The binding site on this lipocalin family protein from a Gemmatimonadota bacterium poses a problem of covering grease: a long stretch of leucine, isoleucine and valine side chains, mostly on helices, interspersed with aromatic residues and glutamates. A binder has to bury that nonpolar surface while accommodating the charges beside it.

Target sequence: MNRTTLAVLLLATGLIGCEEVISPTDPEQPEPPATDDQVPASLVGTWQYTGNNFLEVIIGNLGEYLSGEGVADSTVAEIVQESITDEVVTTRMVLSADGSYTDLEGNSGTWKAVSDRITLTFQGDIPVTMRYEISTDRLTLITSVASITQALTPEQGDAELAAIAALLLKGLDDLRVYFVRVET

The starting design was a 64-residue minibinder with three helices, the first and third of which faced the site.

Starting sequence: MMQFIGIIRVFIQIVLVIKQRKNKEEILESLKRQIDLYRRRYGENKVYKLLLKIYEKVKDYVNR

Predicted starting complex, target first:
Amino acid sequence: MNRTTLAVLLLATGLIGCEEVISPTDPEQPEPPATDDQVPASLVGTWQYTGNNFLEVIIGNLGEYLSGEGVADSTVAEIVQESITDEVVTTRMVLSADGSYTDLEGNSGTWKAVSDRITLTFQGDIPVTMRYEISTDRLTLITSVASITQALTPEQGDAELAAIAALLLKGLDDLRVYFVRVET
Amino acid sequence: MMQFIGIIRVFIQIVLVIKQRKNKEEILESLKRQIDLYRRRYGENKVYKLLLKIYEKVKDYVNR
């Protein structure tokens, strides 16, 4: 029904010859937000970031490395900026029922979820899949050290970069980001 | 989430600057480039401004 109606409207527009910029370089109606039944209602909403379980650990590992290299304690303190988590990360993500995603930084893309996995795809980027846990008005996004290490290495993988990532991620099993639901 | 990956990438670059002092101009430029990539993806927010301050501290240390 709906697709037949849309086809008739498109044909009528084409018959009128109003093709000002409608047939531009854009590809044939790209696949925008996911519209299938992989958009569970429990995840739909606006989610306010409230914390994580890893950034303080990573900052501590960086400071430990710098100290082991002989960097003076006052310089280490200036570099690691122990208050970075307090001043710095505030974000809000909107998971819309039509499968679209937006955040406070103006990024957009699509999302879908199957079982306990959520996949986010930003415009022009490779999809990122994470585990999630949800209860009442809380959401946790979870990724493994292995997945983060893969994302942190350059496109062709550099053993030195991977070793540095392992050093910074030392002591972590998974990386968790916490959210609470916000009324829209 | 994706912002945190960007922050961690900057931390990796800080380690590289400290570790490979022989090419400090190239490595410092790479650190600045990672911070500019963060800005392009996430904007000129409080994180970006803090990363710039950290860059200046690292640059000062390496040039001592």

All structures and outcomes here were computed, with effects on binding inferred from models of the complex rather than measured. Each step applied one mutation to the working design, meaning the best one up to that point.

## Step 1: I18→F

The modelled interface improved with I18→F, in the binder's first helix. The isoleucine had rested against target Y65, L66 and E69. Phenylalanine kept L66 and exchanged the other partners for V71 and I79, while binder K19 gained packing against target E160. The longer, flat side chain probably helped by reaching nonpolar surface that isoleucine could not. F18 became part of the working design.

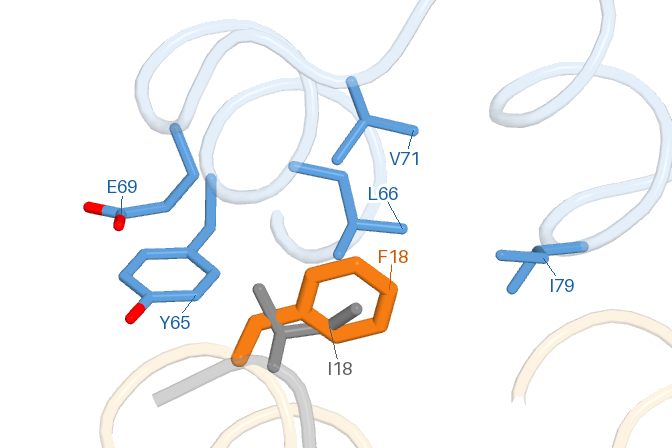
I18→F beside target Y65, L66, E69, V71 and I79, with the old side chain in gray, the new one in orange and target residues in blue. Dashes in these pictures mark polar contacts in a single prediction; the text goes by what most predictions agree on, which may be fewer bonds.

## Step 2: F4→W

F4→W, near the start of the same helix, was predicted to destabilize the complex. Phenylalanine had been surrounded by target Y49, N52, F54, L55, V88 and V177. Tryptophan retained Y49, F54 and L55, but met I84 and V89 in place of the rest. Although new contacts appeared elsewhere, including binder I7 with target I84, the larger ring system seemed a poorer match for this pocket. F4 stayed.

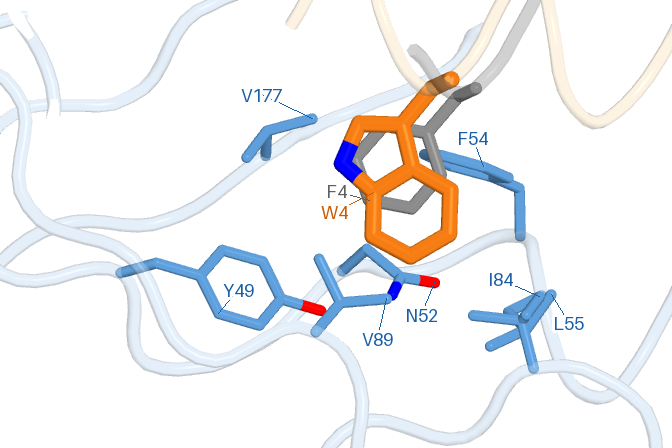
F4→W among target Y49, N52, F54, L55, I84, V89 and V177.

## Step 3: L51→A

With L51→A in the third helix, the modelled interface deteriorated sharply. Leucine had leaned on target I84, whereas alanine found no consistent partner. The binder shifted, its V47 left target I84 and its V58 left target I79. A new salt bridge from binder R21 to target E69 did not compensate. L51 was retained, and its bulk may have helped seat the whole helix.

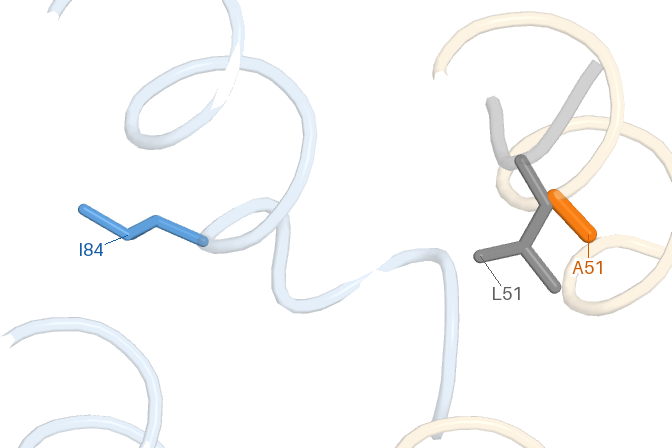
L51→A next to target I84.

## Step 4: Q3→I

The modelled interface deteriorated when Q3→I was made in the first helix. Glutamine had only grazed target V89 and T90, and isoleucine made no lasting contact, though binder V47 picked up target V89. These small differences did not explain the result. Possibly a polar side chain suited this peripheral spot better than a hydrophobic one with nothing to cover. The mutation was dropped.

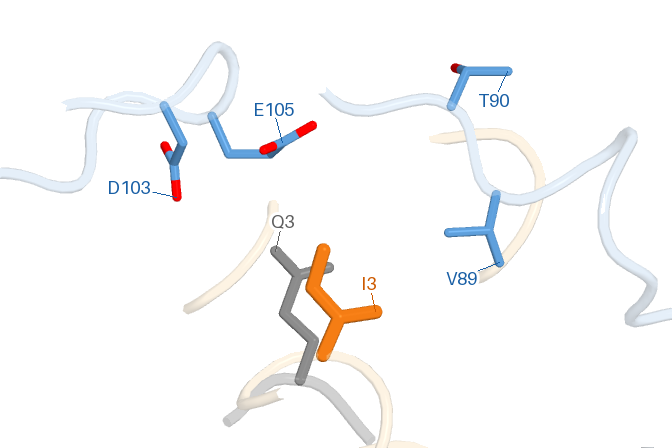
Q3→I with target V89, T90, D103 and E105.

## Step 5: G6→N

G6→N, also in the first helix, was predicted to stabilize the complex. Neither residue engaged the target consistently, so the contacts offered no explanation. Glycine's flexibility makes it costly to hold in a helix, and replacing it may have steadied the segment bearing binder F4, I5 and I8. N6 joined F18 in the working design.

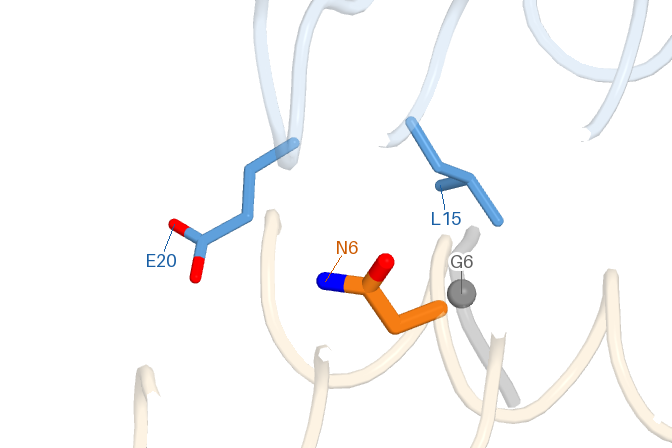
G6→N with target L15 and E20.

## Step 6: K46→V

At the beginning of the third helix, K46→V made the modelled interface deteriorate. Lysine had lain against target E87, while valine touched V88 instead. Binder V47 and L50 also lost E87, and binder F4 moved from target V88 to V89. A long, flexible, positive side chain plausibly suited the acidic neighbor better, although the modelled contact was packing and not a salt bridge. Lysine was kept.

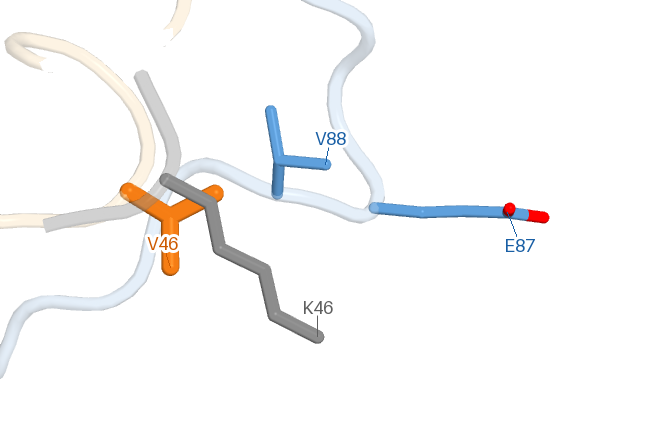
K46→V beside target E87 and V88.

## Step 7: R9→L

Destabilization of the complex was predicted for R9→L in the first helix. Arginine had formed a hydrogen bond to the backbone of target A151, which a leucine side chain cannot do. The leucine instead met target L11, and binder Q13 and R33 touched target V8 and L9. These contacts with the target's N-terminal stretch apparently did not make up for the lost polar anchor, and R9 remained.

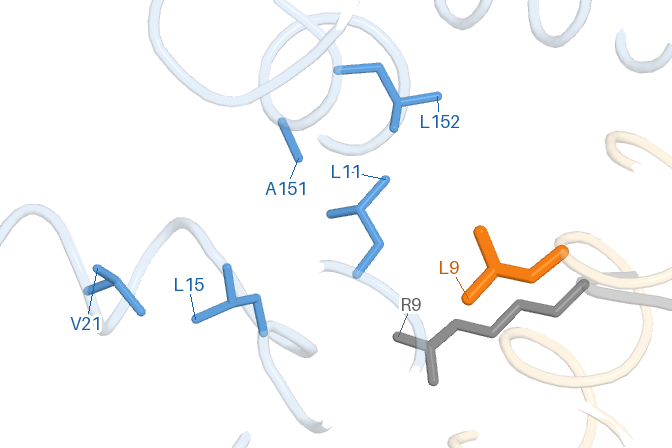
R9→L with target L11, L15, V21, A151 and L152.

## Step 8: V15→L

The modelled interface deteriorated severely on making V15→L in the first helix. Valine had fitted against target Y65 and I164, and leucine reached L62 and L168 as well. However, the binder changed position: its F4 lost target N52 and V88, and its K46 lost target E87. The extra bulk probably acted as a wedge in an already snug space, showing that a residue can gain neighbors at the expense of the overall fit. Valine stayed.

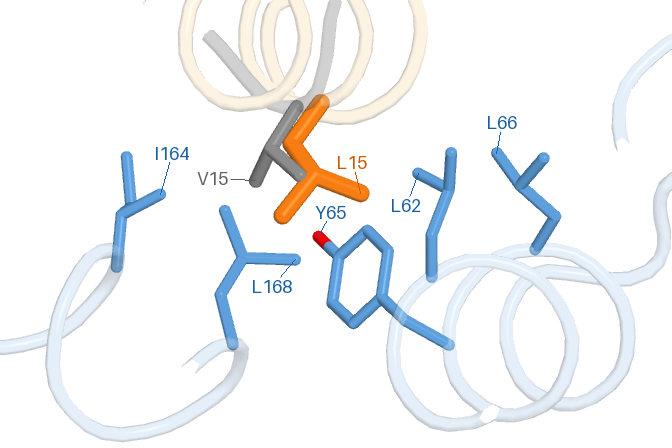
V15→L among target L62, Y65, L66, I164 and L168.

## Step 9: F18→W

F18→W was predicted to destabilize the complex strongly. In the current working design, the phenylalanine contacted target Y65, L66 and V71. Tryptophan held on to L66 and V71 but lost Y65, and the binder settled differently on the target. The wider indole was probably too large to sit as the phenyl ring had, so it was not carried forward.

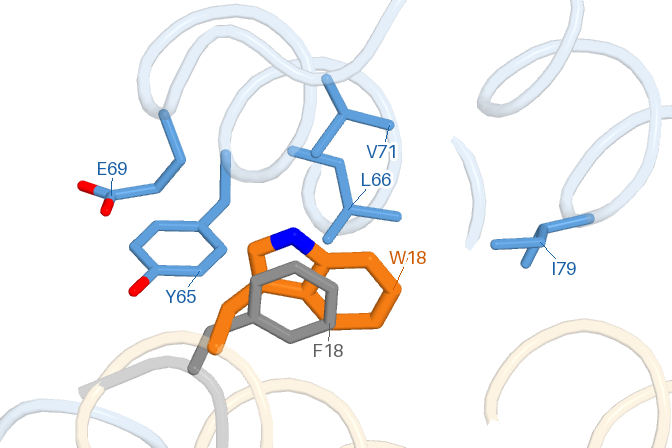
F18→W beside target Y65, L66, E69, V71 and I79.

## Step 10: R41→D

The modelled interface was essentially unchanged by R41→D in the second helix. Arginine had brushed target N107, aspartate brushed target V8, and binder M2 gained a contact with target A12. Tolerance of a charge reversal suggested that this position contributed little to the interface. With no clear gain, the working design kept R41.

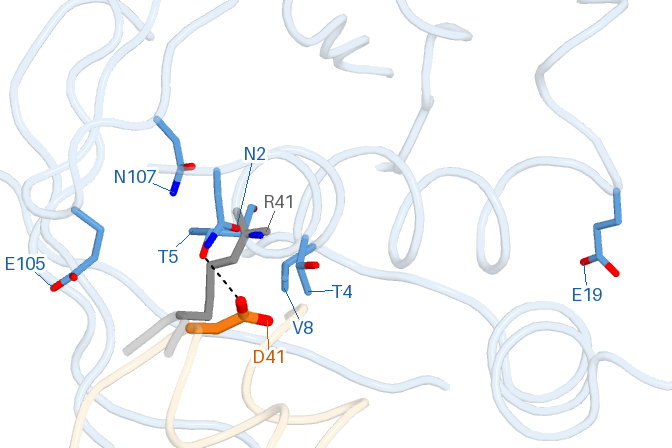
R41→D with target N2, T4, T5, V8, E19, E105 and N107.

## Step 11: I8→V

I8→V, in the first helix, caused the modelled interface to deteriorate. Isoleucine had spanned target I58 and L152, but valine reached only L152. The two residues share a branched, nonpolar character and differ by a single carbon, so the likely cost was a small gap next to I58. Isoleucine was retained.

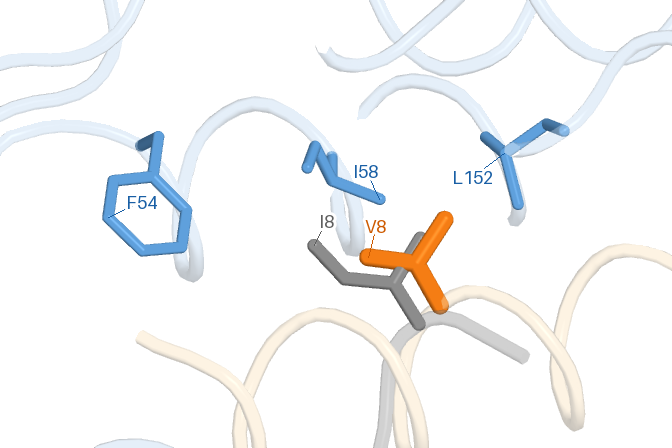
I8→V near target F54, I58 and L152.

## Step 12: F18→L

A large destabilization of the complex was predicted for F18→L. Leucine kept target Y65 but let go of L66 and V71. The binder shifted, and its F4, L50 and L51 lost target N52, E87 and I84, respectively. Gains that included a salt bridge between binder K53 and target E82 did not offset this. Taken with isoleucine and tryptophan, the result suggested that position 18 needed the particular reach and shape of phenylalanine, which stayed.

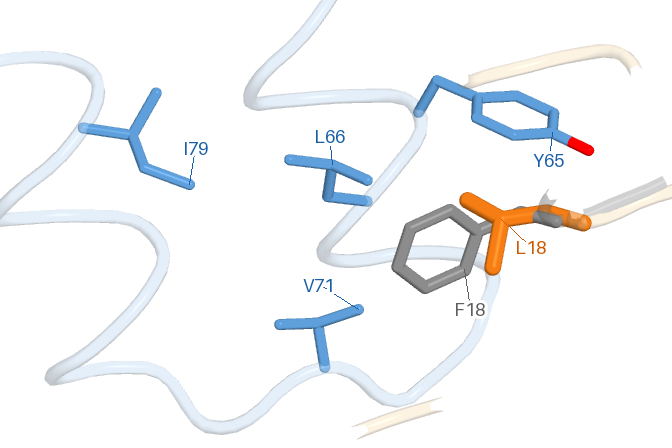
F18→L beside target Y65, L66, V71 and I79.

## Step 13: K46→H

The modelled interface deteriorated with K46→H. Histidine made only glancing contact with target E87, where lysine had packed, and binder V47 and L51 both lost target I84. Like valine, histidine is shorter than lysine and is mostly uncharged at neutral pH, so length, charge or both could have mattered. K46 remained in place.

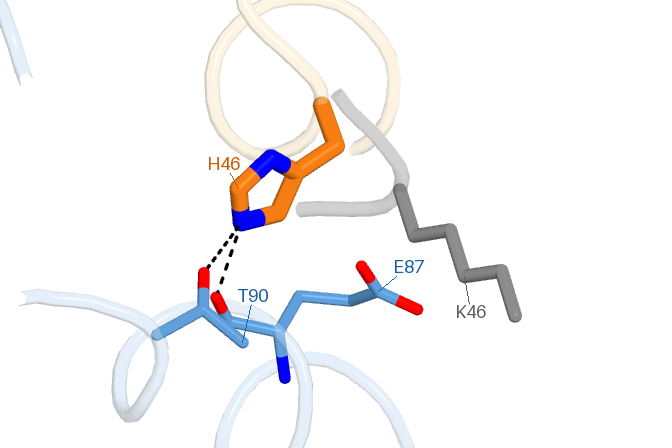
K46→H with target E87 and T90.

## Step 14: L50→Q

L50→Q in the third helix was predicted to leave the stability of the complex about the same. Leucine had touched target I84 and E87, and glutamine kept I84. The binder shifted, losing contacts from its F4 to target N52 and V88 and from its K46 to target E87. Meanwhile, binder M1, F4 and I7 gained target L175, V89 and I84, respectively. The exchanges may have balanced, which cautioned against treating any one of those lost contacts as essential. The working design kept leucine.

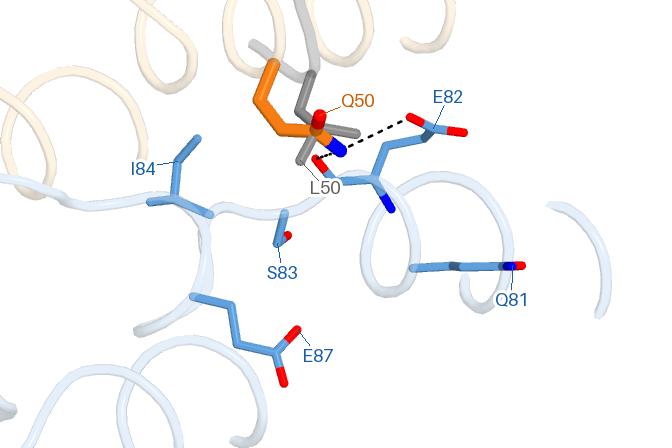
L50→Q with target Q81, E82, S83, I84 and E87.

## Step 15: F4→M

Under F4→M, the modelled interface deteriorated markedly. Methionine retained target Y49 and F54 and added V89, but gave up N52, L55, V88 and V177. Binder V47 and L51 also came off target I84, and V47 off E87. A slim, flexible chain presumably could not fill the pocket as the rigid ring did. Since tryptophan had also fared worse, phenylalanine appeared to offer the best fit of those tried, and it was kept.

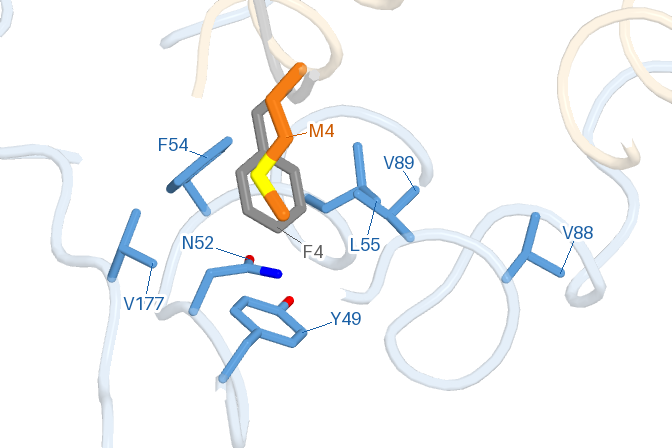
F4→M among target Y49, N52, F54, L55, V88, V89 and V177.

## The final design and what the target favors

The best design overall carried G6→N/I18→F. Its modelled interface was greatly improved over the start and was predicted with confidence.

Final sequence: MMQFINIIRVFIQIVLVFKQRKNKEEILESLKRQIDLYRRRYGENKVYKLLLKIYEKVKDYVNR

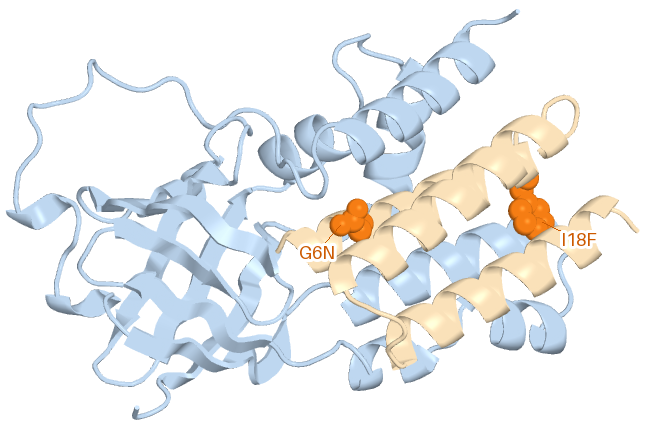
The whole final complex, with the target in pale blue, the binder in pale orange and side chains that differ from the start as orange spheres.

The predictions favor a first helix with closely fitted nonpolar side chains: phenylalanine at binder position 4 for the pocket around target Y49, F54 and L55, isoleucine at 8 between target I58 and L152, a compact valine at 15 against target Y65 and I164, and phenylalanine at 18 against target Y65, L66 and V71. Binder F11, I12 and L16 extended this face, though they were never varied. On the third helix, the models favor leucine at 51 against target I84.

Around that core, the predictions favor arginine at binder position 9 for its hydrogen bond to the target A151 backbone, lysine at 46 beside target E87, glutamine over isoleucine at 3, and asparagine over glycine at 6. Positions 41 and 50 each tolerated the one substitution tried. The models argue against trimming positions 8 and 51, enlarging position 15, replacing either phenylalanine at 4 or 18 with something bulkier or slimmer, and swapping the polar residues at 3, 9 and 46 for hydrophobic ones.